The target was an OmpA-like domain-containing protein from Alphaproteobacteria.

Target sequence: MGLFAGACQSPPPPPPASLQEPFSWVIFFDDGSVAIKDQDRQTLDQAAKWSGTLFGSPAPPVWQLCLVGHSDNTGSEASNLALSRRRGEVVKTYLVERGLPKERLAVFAVGSAKPMVATPPNTHESQNRRVELAFQRRASEEAYKAACDR

Starting binder sequence: MDEEEYERKKELVKAVLEDLLEIKRRNGDDVDEPVAEIERLEKSGNGFFVREDGRFKFTPELQKVLEKLFE

In silico complex, binder last:
């Protein structure tokens, strides 16, 4: 549980405690959408502020912000993967516009493979249509350019 | 609470705190108050996290320290 879940969700277990890191944020999307809702701007602005402060650390290990895109399972595997990537990329664009260096932002897309709420196939689920943001620490500048380490 | 998971999350928080303190020191800020509060919270054993809805959340006390350090 641990969900402020949409009204239609049957009894999936709560999200595992380990899915969310202490320095993490999540925003949700409408069906098929990549639009950042006005209500989520405060969340992303806090993520940008905290990341910007922490990125000021001068030496390795360096910090990055990992952006993981997700979808519900209402499309093909390929379509869901593409949608989840686009969600991550629009969040990255937003954060760059807020002043974060693009080289510290890494996008990873999982489609519907890692749902927050388990559902039967082909089920609209607002809690699964999301981007998760989390701090991640890398041994060097070069290492942080790799995919998110989840 | 899973001790391994708690300690991993605590290590991440400590790494963030150490870097934020160093940034503040380099800027000439006095960090005595947040350092003392961090030490108090660590000594208490449950000062960093509460579990809510299957997730770890910062205690209110740690949240205040983080918000001040991220200013």
């Amino acid at each position: 549980m641990g969900l402020f879940a949409g009204a239609c969700q049957s009894p999936p277990p709560p999200p595992p405690a380990s899915l969310q890191e202490p320095f993490s944020w999540v925003i949700f999307f409408d069906d098929g959408s990549v639009a950042i809702k006005d209500q989520d701007r405060q969340t992303l602005d806090q993520a940008a502020k905290w990341s910007g402060t922490l990125f000021g650390s001068p030496a390795p290990p360096v910090w990055q912000l990992c952006l993981v895109g997700h979808s519900d399972n209402t499309g093909s595997e390929a379509s869901n993967l593409a949608l989840s990537r686009r969600r991550g990329e629009v969040v990255k664009t937003y954060l760059v516009e807020r002043g974060l260096p693009k080289e510290r932002l890494a996008v990873f897309a999982v489609g519907s493979a890692k749902p927050m709420v388990a559902t039967p196939p082909n089920t609209h689920e607002s809690q699964n249509r999301r981007v998760e943001l989390a701090f991640q620490r890398r041994a060097s500048e070069e290492a942080y350019k790799a995919a998110c380490d989840r | 609470m899973d001790e391994e998971e708690y300690e991993r999350k605590k290590e991440l928080v400590k790494a963030v705190l150490e870097d934020l303190l160093e940034i503040k020191r380099r800027n000439g800020d006095d960090v005595d108050e947040p350092v003392a509060e961090i030490e108090r919270l660590e000594k208490s054993g449950n000062g960093f996290f509460v579990r809510e809805d299957g997730r770890f959340k910062f205690t209110p006390e740690l949240q205040k320290v983080l918000e001040k350090l991220f200013e």

All structures and binding outcomes described here were predicted from modeled complexes, and none was measured.

The first mutant was Lys57→Phe, in the binder's second strand, where the lysine had no steady contact with the target. The complex with this mutant was predicted to bind more tightly than the starting design, and it became the baseline. Phe57 lay against target Pro15, Leu19, Gln20 and Glu21, probably giving that proline-rich loop a broad nonpolar surface to rest on. The pose also shifted: binder Arg55 took over from Lys9 in a salt bridge with target Glu21, and binder Phe58 formed a backbone hydrogen bond with target Gln20.

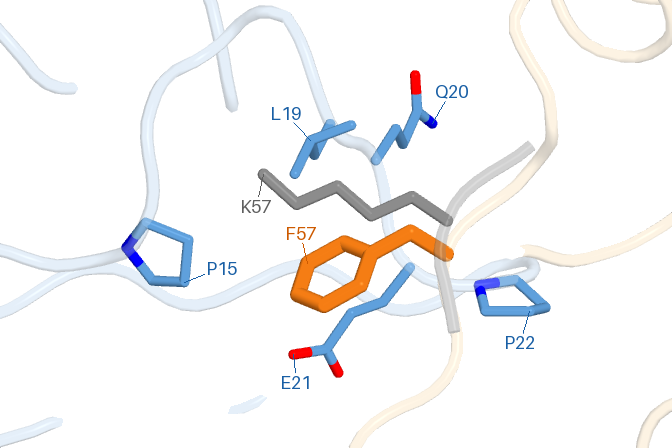
Lys57→Phe beside target Pro15 and Leu19 to Pro22, with the old side chain in gray, the new one in orange and target residues in blue. The close-ups each come from a single predicted structure, whose polar contacts are dashed; the discussion ignores those that don't recur across predictions.

Arg55→Glu, on the same strand, replaced the arginine that paired with target Glu21. The thing to know about this mutation is that it greatly weakened the predicted interaction, so it was dropped. Glu55 hardly reached Glu21, and the backbone hydrogen bond from binder Phe58 disappeared. Swapping an attractive charge for a repulsive one likely loosened the strand's hold on the loop.

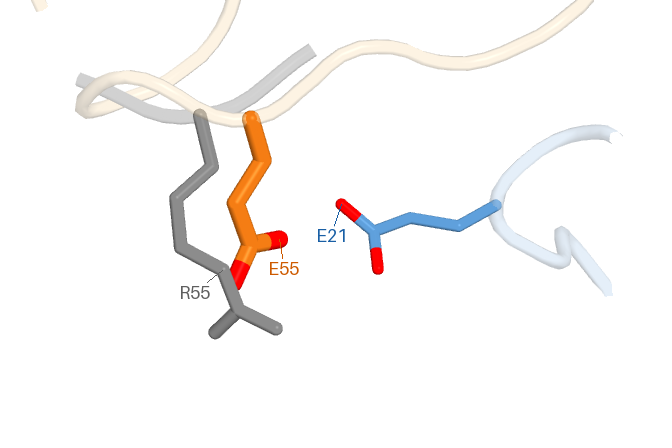
Arg55→Glu near target Glu21, with the old binder laid onto the new pose.

Phe70→Gln changed a third-helix residue that packed against target Phe23, Trp50 and Thr53 and made a backbone hydrogen bond to Thr53. Carrying it, the binder formed a weaker modeled interaction than the baseline, which stayed in place. Gln70 touched only target Lys49 and Trp50. A flexible, polar side chain was probably a poor substitute for a ring on this aromatic patch.

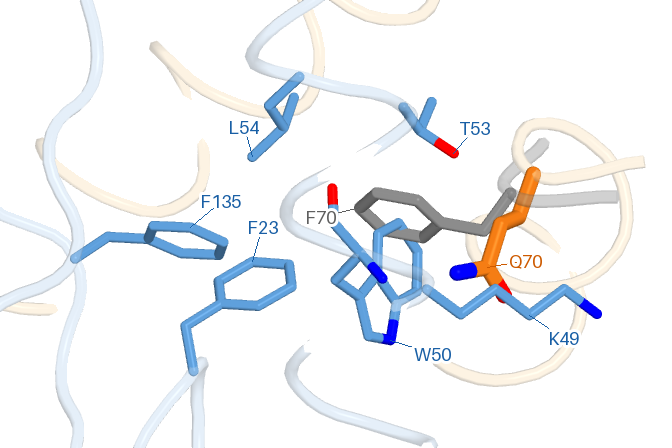
Phe70→Gln among target Phe23, Lys49, Trp50, Thr53, Leu54 and Phe135.

Arg8→Glu reversed a first-helix charge that sat close to the like charge of target Arg150. The modeled complex suggested no real change in binding, and the baseline was kept. Glu8 found no steady partner, so the apparent repulsion had presumably cost little.

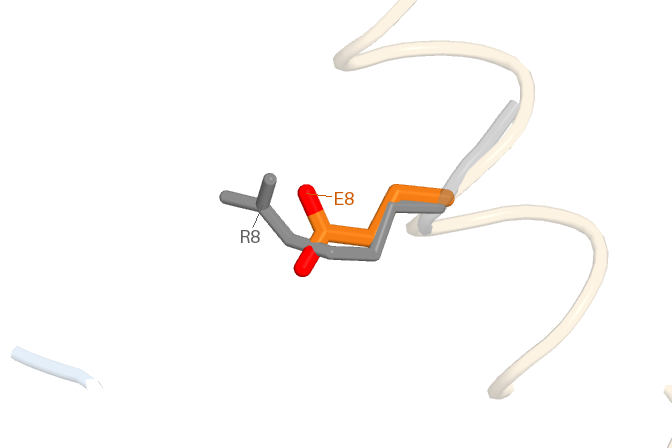
Arg8→Glu, with the old binder laid onto the new pose and no target residue near enough to draw.

Val13→Ser + Leu20→Ala + Phe49→Asp + Phe57→Leu altered four nonpolar residues. Val13 had touched target Phe23, Leu20 target Leu54, Phe49 target Pro22, and Phe57 the loop from target Pro15 to Glu21. The resulting complex was predicted to bind far less tightly than the baseline and was set aside. Ser13 still met Phe23, but Ala20 only grazed the target, Asp49 lost steady contact, and Leu57 retained just target Gln20. The combined loss of nonpolar packing was the likely cause, though no one mutation could be singled out.

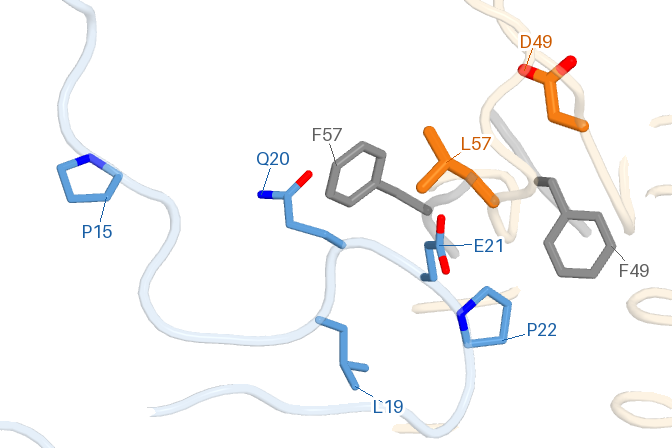
Phe57→Leu and Phe49→Asp beside target Pro15 and Leu19 to Pro22.

In Arg8→Glu + Arg26→Lys + Glu52→His + Phe70→Asn, Arg8 and Glu52 had no steady partners, Arg26 had rested on target Pro58, and Phe70 on target Phe23, Trp50 and Thr53. Together the mutations weakened the predicted interaction and were not kept. Glu8 remained free, Lys26 still met Pro58, and His52 reached target Pro14 and Pro15. Asn70 touched Trp50 and hydrogen-bonded to Thr53 but missed Phe23. That echoed Phe70→Gln and made the missing ring a plausible cause.

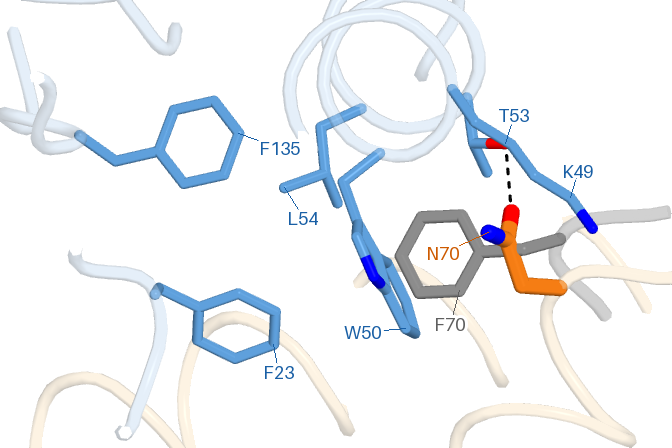
Phe70→Asn among target Phe23, Lys49, Trp50, Thr53, Leu54 and Phe135.

Val16→His + Asp19→Ser + Phe57→Trp + Phe70→Tyr spanned the interface. Val16 had sat against target Phe23, Leu54 and Trp63, Asp19 had hydrogen-bonded to target Ser57 and Trp63, and the phenylalanines had covered the target's proline-rich loop and Trp50 patch. With these mutations, the binder's computed interaction was much weaker, and the baseline stood. The pose shifted, and His16 left Leu54 and Trp63 for target Trp50 and Thr53. Ser19 bonded to Ser57, Trp57 kept the loop contacts, and Tyr70 lost Phe23. A bulkier, polar histidine may have fitted the valine's nonpolar site badly, but it was not tested alone.

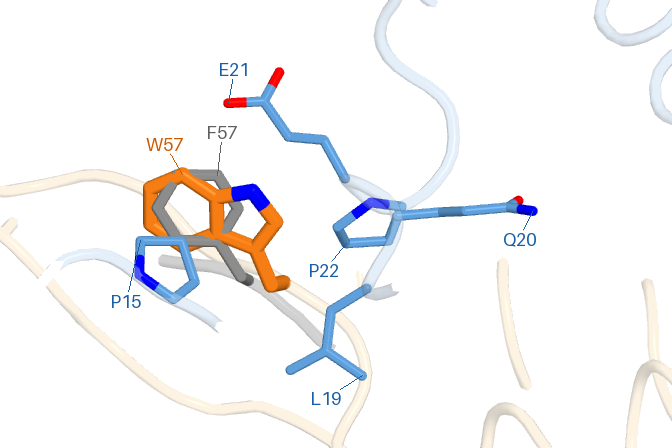
Phe57→Trp beside target Pro15 and Leu19 to Pro22.

Asp19→Ser was then made by itself, replacing the first-helix partner of target Ser57 and Trp63. The model suggested that it tightened binding, and it joined the baseline. Ser19 gave up Ser57 but both hydrogen-bonded to Trp63 and packed against it, while binder Glu22 came to rest on target Pro58. A small, neutral hydroxyl probably cost less to shield from water beside the tryptophan than a carboxylate did.

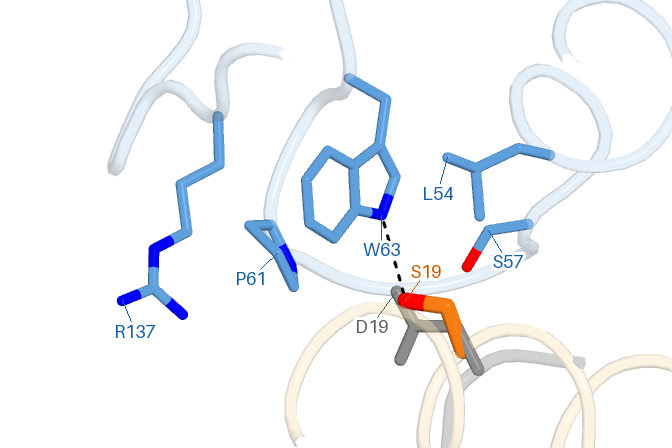
Asp19→Ser among target Leu54, Ser57, Pro61, Trp63 and Arg137.

Glu22→Ala shortened the first-helix side chain now touching target Pro58. The mutant complex was predicted to bind less tightly than the baseline and was discarded. Ala22 made no steady contact, the pose moved, and binder Ala15 and Val16 both came off target Trp63. The Pro58 contact may have helped seat the helix, although its loss did not clearly explain the wider rearrangement.

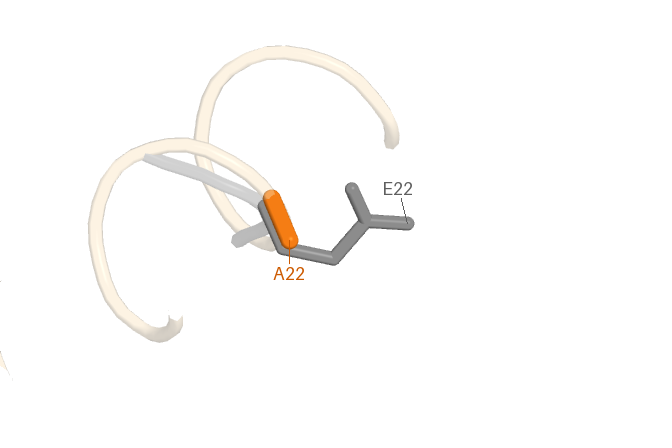
Glu22→Ala, with the old binder laid onto the new pose and no target residue near enough to draw.

Met1→Ser + Leu12→Phe + Phe49→Leu + Gln63→Met came next. Met1 had no steady contact, Leu12 had touched target Phe23 and Trp63, Phe49 target Pro22, and Gln63 had hydrogen-bonded to the backbone of target Gln20. This set strengthened the predicted interaction, and all four mutations were carried forward. Ser1 stayed free and Leu49 still met Pro22. Phe12 kept the leucine's partners and added target Phe135 and Arg137, while Met63 turned to target Trp50, as did binder Leu66. Fuller coverage of the target's aromatic residues was a likely reason, but the credit belonged to the group.

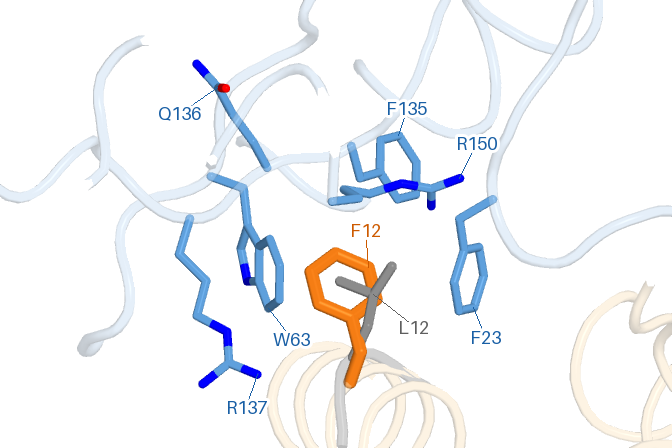
Leu12→Phe among target Phe23, Trp63, Phe135, Gln136, Arg137 and Arg150.

Ala15→Glu + Ser19→Asp + Arg40→Glu + Phe57→Val changed two neighbors of target Trp63, a second-helix arginine with no steady contact, and the ring on the target's proline-rich loop. Carrying them, the binder was expected to interact more weakly than the baseline, which was retained. Glu15 only brushed Trp63 and target Arg137, Asp19 kept the hydrogen bond without the packing, and Glu40 stayed free. Val57 scarcely reached target Gln20. Undoing the serine and phenylalanine gains seen earlier could have accounted for the decline.

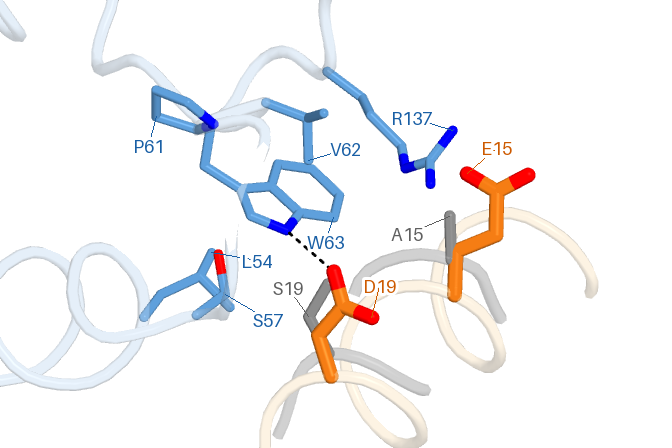
Ser19→Asp and Ala15→Glu among target Leu54, Ser57, Pro61, Val62, Trp63 and Arg137.

In Ala15→Glu + Val16→Ile + Asp29→Ile + Glu52→Ile, Ala15 had touched target Trp63, Val16 target Phe23, Leu54 and Trp63, and the other two nothing steadily. The modeled complex pointed to much looser binding, so the baseline was unchanged. Glu15 gained a salt bridge with target Arg137 and Ile16 added target Phe135, while the other isoleucines contributed little or no contact. However, binder Phe12 lost Arg137, and binder Ile23 and Arg26 lost target Gly56 and Pro58. Larger side chains may have crowded the helix, though the contacts did not fully explain so large a drop.

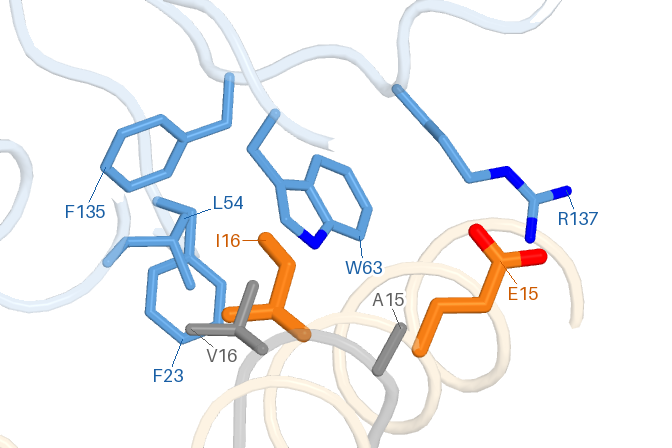
Val16→Ile and Ala15→Glu among target Phe23, Leu54, Trp63, Phe135 and Arg137.

Glu11→Trp + Arg55→Gln + Phe56→Leu + Phe58→His mainly altered the second strand. Glu11 had been free, Arg55 had bonded to target Glu21 and the Pro13 backbone, and Phe56 had touched target Pro22. Phe58 had met target Gln20, Pro22, Phe23 and Trp50. This complex was predicted to bind far less tightly than the baseline and was not pursued. Trp11 reached target Arg137, but Gln55 and Leu56 lost steady contact, and His58 touched only Glu21 and Pro22, without the backbone bond to Gln20. Much of the strand's grip had apparently gone.

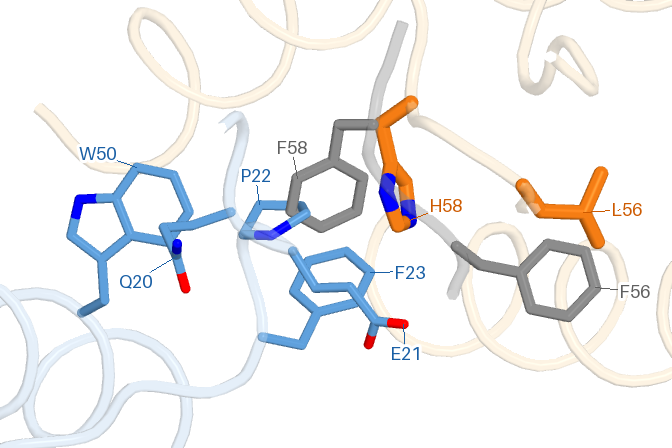
Phe58→His and Phe56→Leu beside target Gln20 to Phe23 and Trp50.

Glu11→Arg + Phe12→Asn + Leu66→Asp + Phe70→His changed the free Glu11 and three residues that shared target Phe23. Phe12 had also covered target Trp63, Phe135 and Arg137, and the other two target Trp50. The combination sharply weakened the predicted interaction and was dropped. Arg11 found no partner, Asn12 hydrogen-bonded to the Phe135 backbone, Asp66 bonded to target Gln20, and His70 kept only Trp50. The new polar bonds probably could not repay the lost packing on aromatic rings.

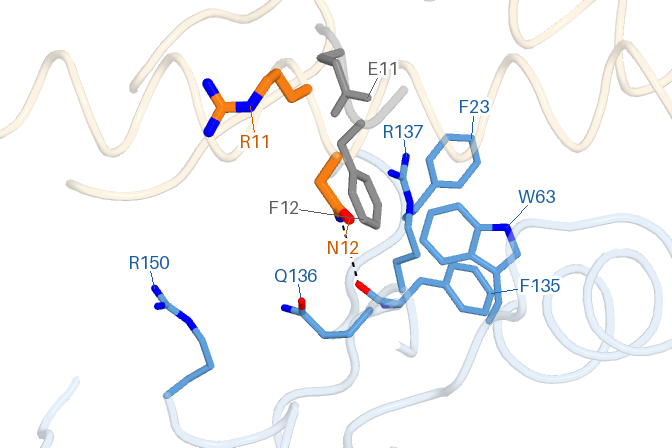
Phe12→Asn and Glu11→Arg near target Phe23, Trp63, Phe135, Gln136, Arg137 and Arg150.

Arg26→Lys exchanged the first-helix arginine resting on target Pro58. With it, the binder's computed interaction roughly matched the baseline, which was left as it was. Lys26 made the same contact, suggesting that either long side chain could serve.

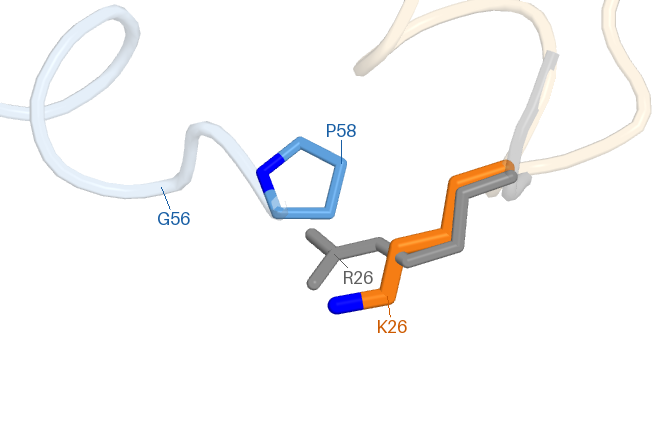
Arg26→Lys near target Gly56 and Pro58.

Glu22→Ser replaced the other binder residue on target Pro58. The model indicated essentially unchanged binding, and the mutation was not adopted. Unlike alanine earlier, Ser22 preserved the contact, and binder Ile23 also reached target Thr53. Touching the proline thus seemed to matter more than carrying a charge.

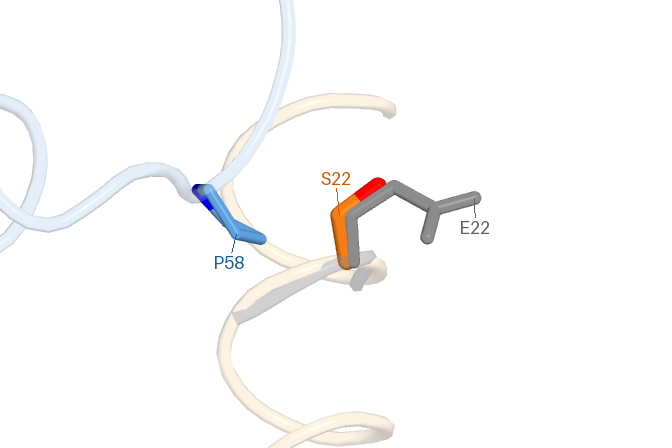
Glu22→Ser beside target Pro58.

The best design overall carried Met1→Ser + Leu12→Phe + Asp19→Ser + Phe49→Leu + Lys57→Phe + Gln63→Met. It was predicted to bind far better than the starting design, with a confidently modeled interface.

Final binder sequence: SDEEEYERKKEFVKAVLESLLEIKRRNGDDVDEPVAEIERLEKSGNGFLVREDGRFFFTPELMKVLEKLFE

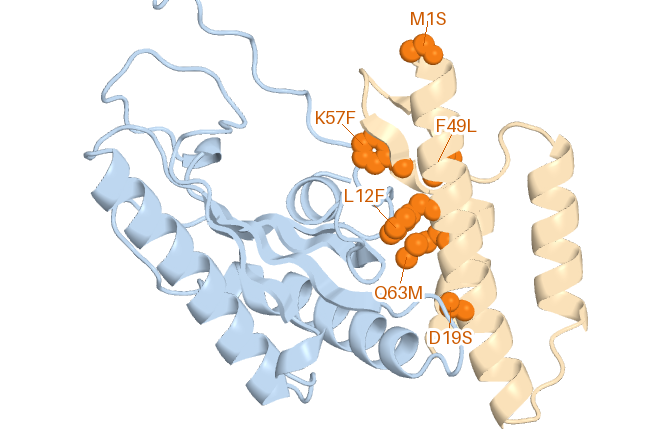
The whole final complex, with the target in pale blue, the binder in pale orange and side chains that differ from the start as orange spheres.

The predictions favored a binder that covered the target's aromatic surface with nonpolar side chains. On the first helix, this meant Phe12 across target Phe23, Trp63, Phe135 and Arg137, compact Ala15 and Val16 against Trp63, and Leu20 and Ile23 on target Leu54. On the third helix, Met63, Leu66 and Phe70 gathered around target Trp50. At the target's proline-rich loop, the models preferred Arg55 opposite Glu21 and a ring at binder position 57, with Phe56 and Phe58 alongside. They also favored a small, neutral hydrogen-bonding residue at binder position 19 and continued contact with target Pro58, while tolerating glutamate at binder position 8, serine at 22 and lysine at 26.

The clearest things to avoid, by these predictions, were an acid at binder position 55, glutamine in place of Phe70 and alanine at 22. Enlarging binder positions 15 and 16, or making its other nonpolar contacts smaller or polar, also accompanied weaker predicted binding, though only in combined mutants. New salt bridges and hydrogen bonds did not rescue mutants that had given up that packing.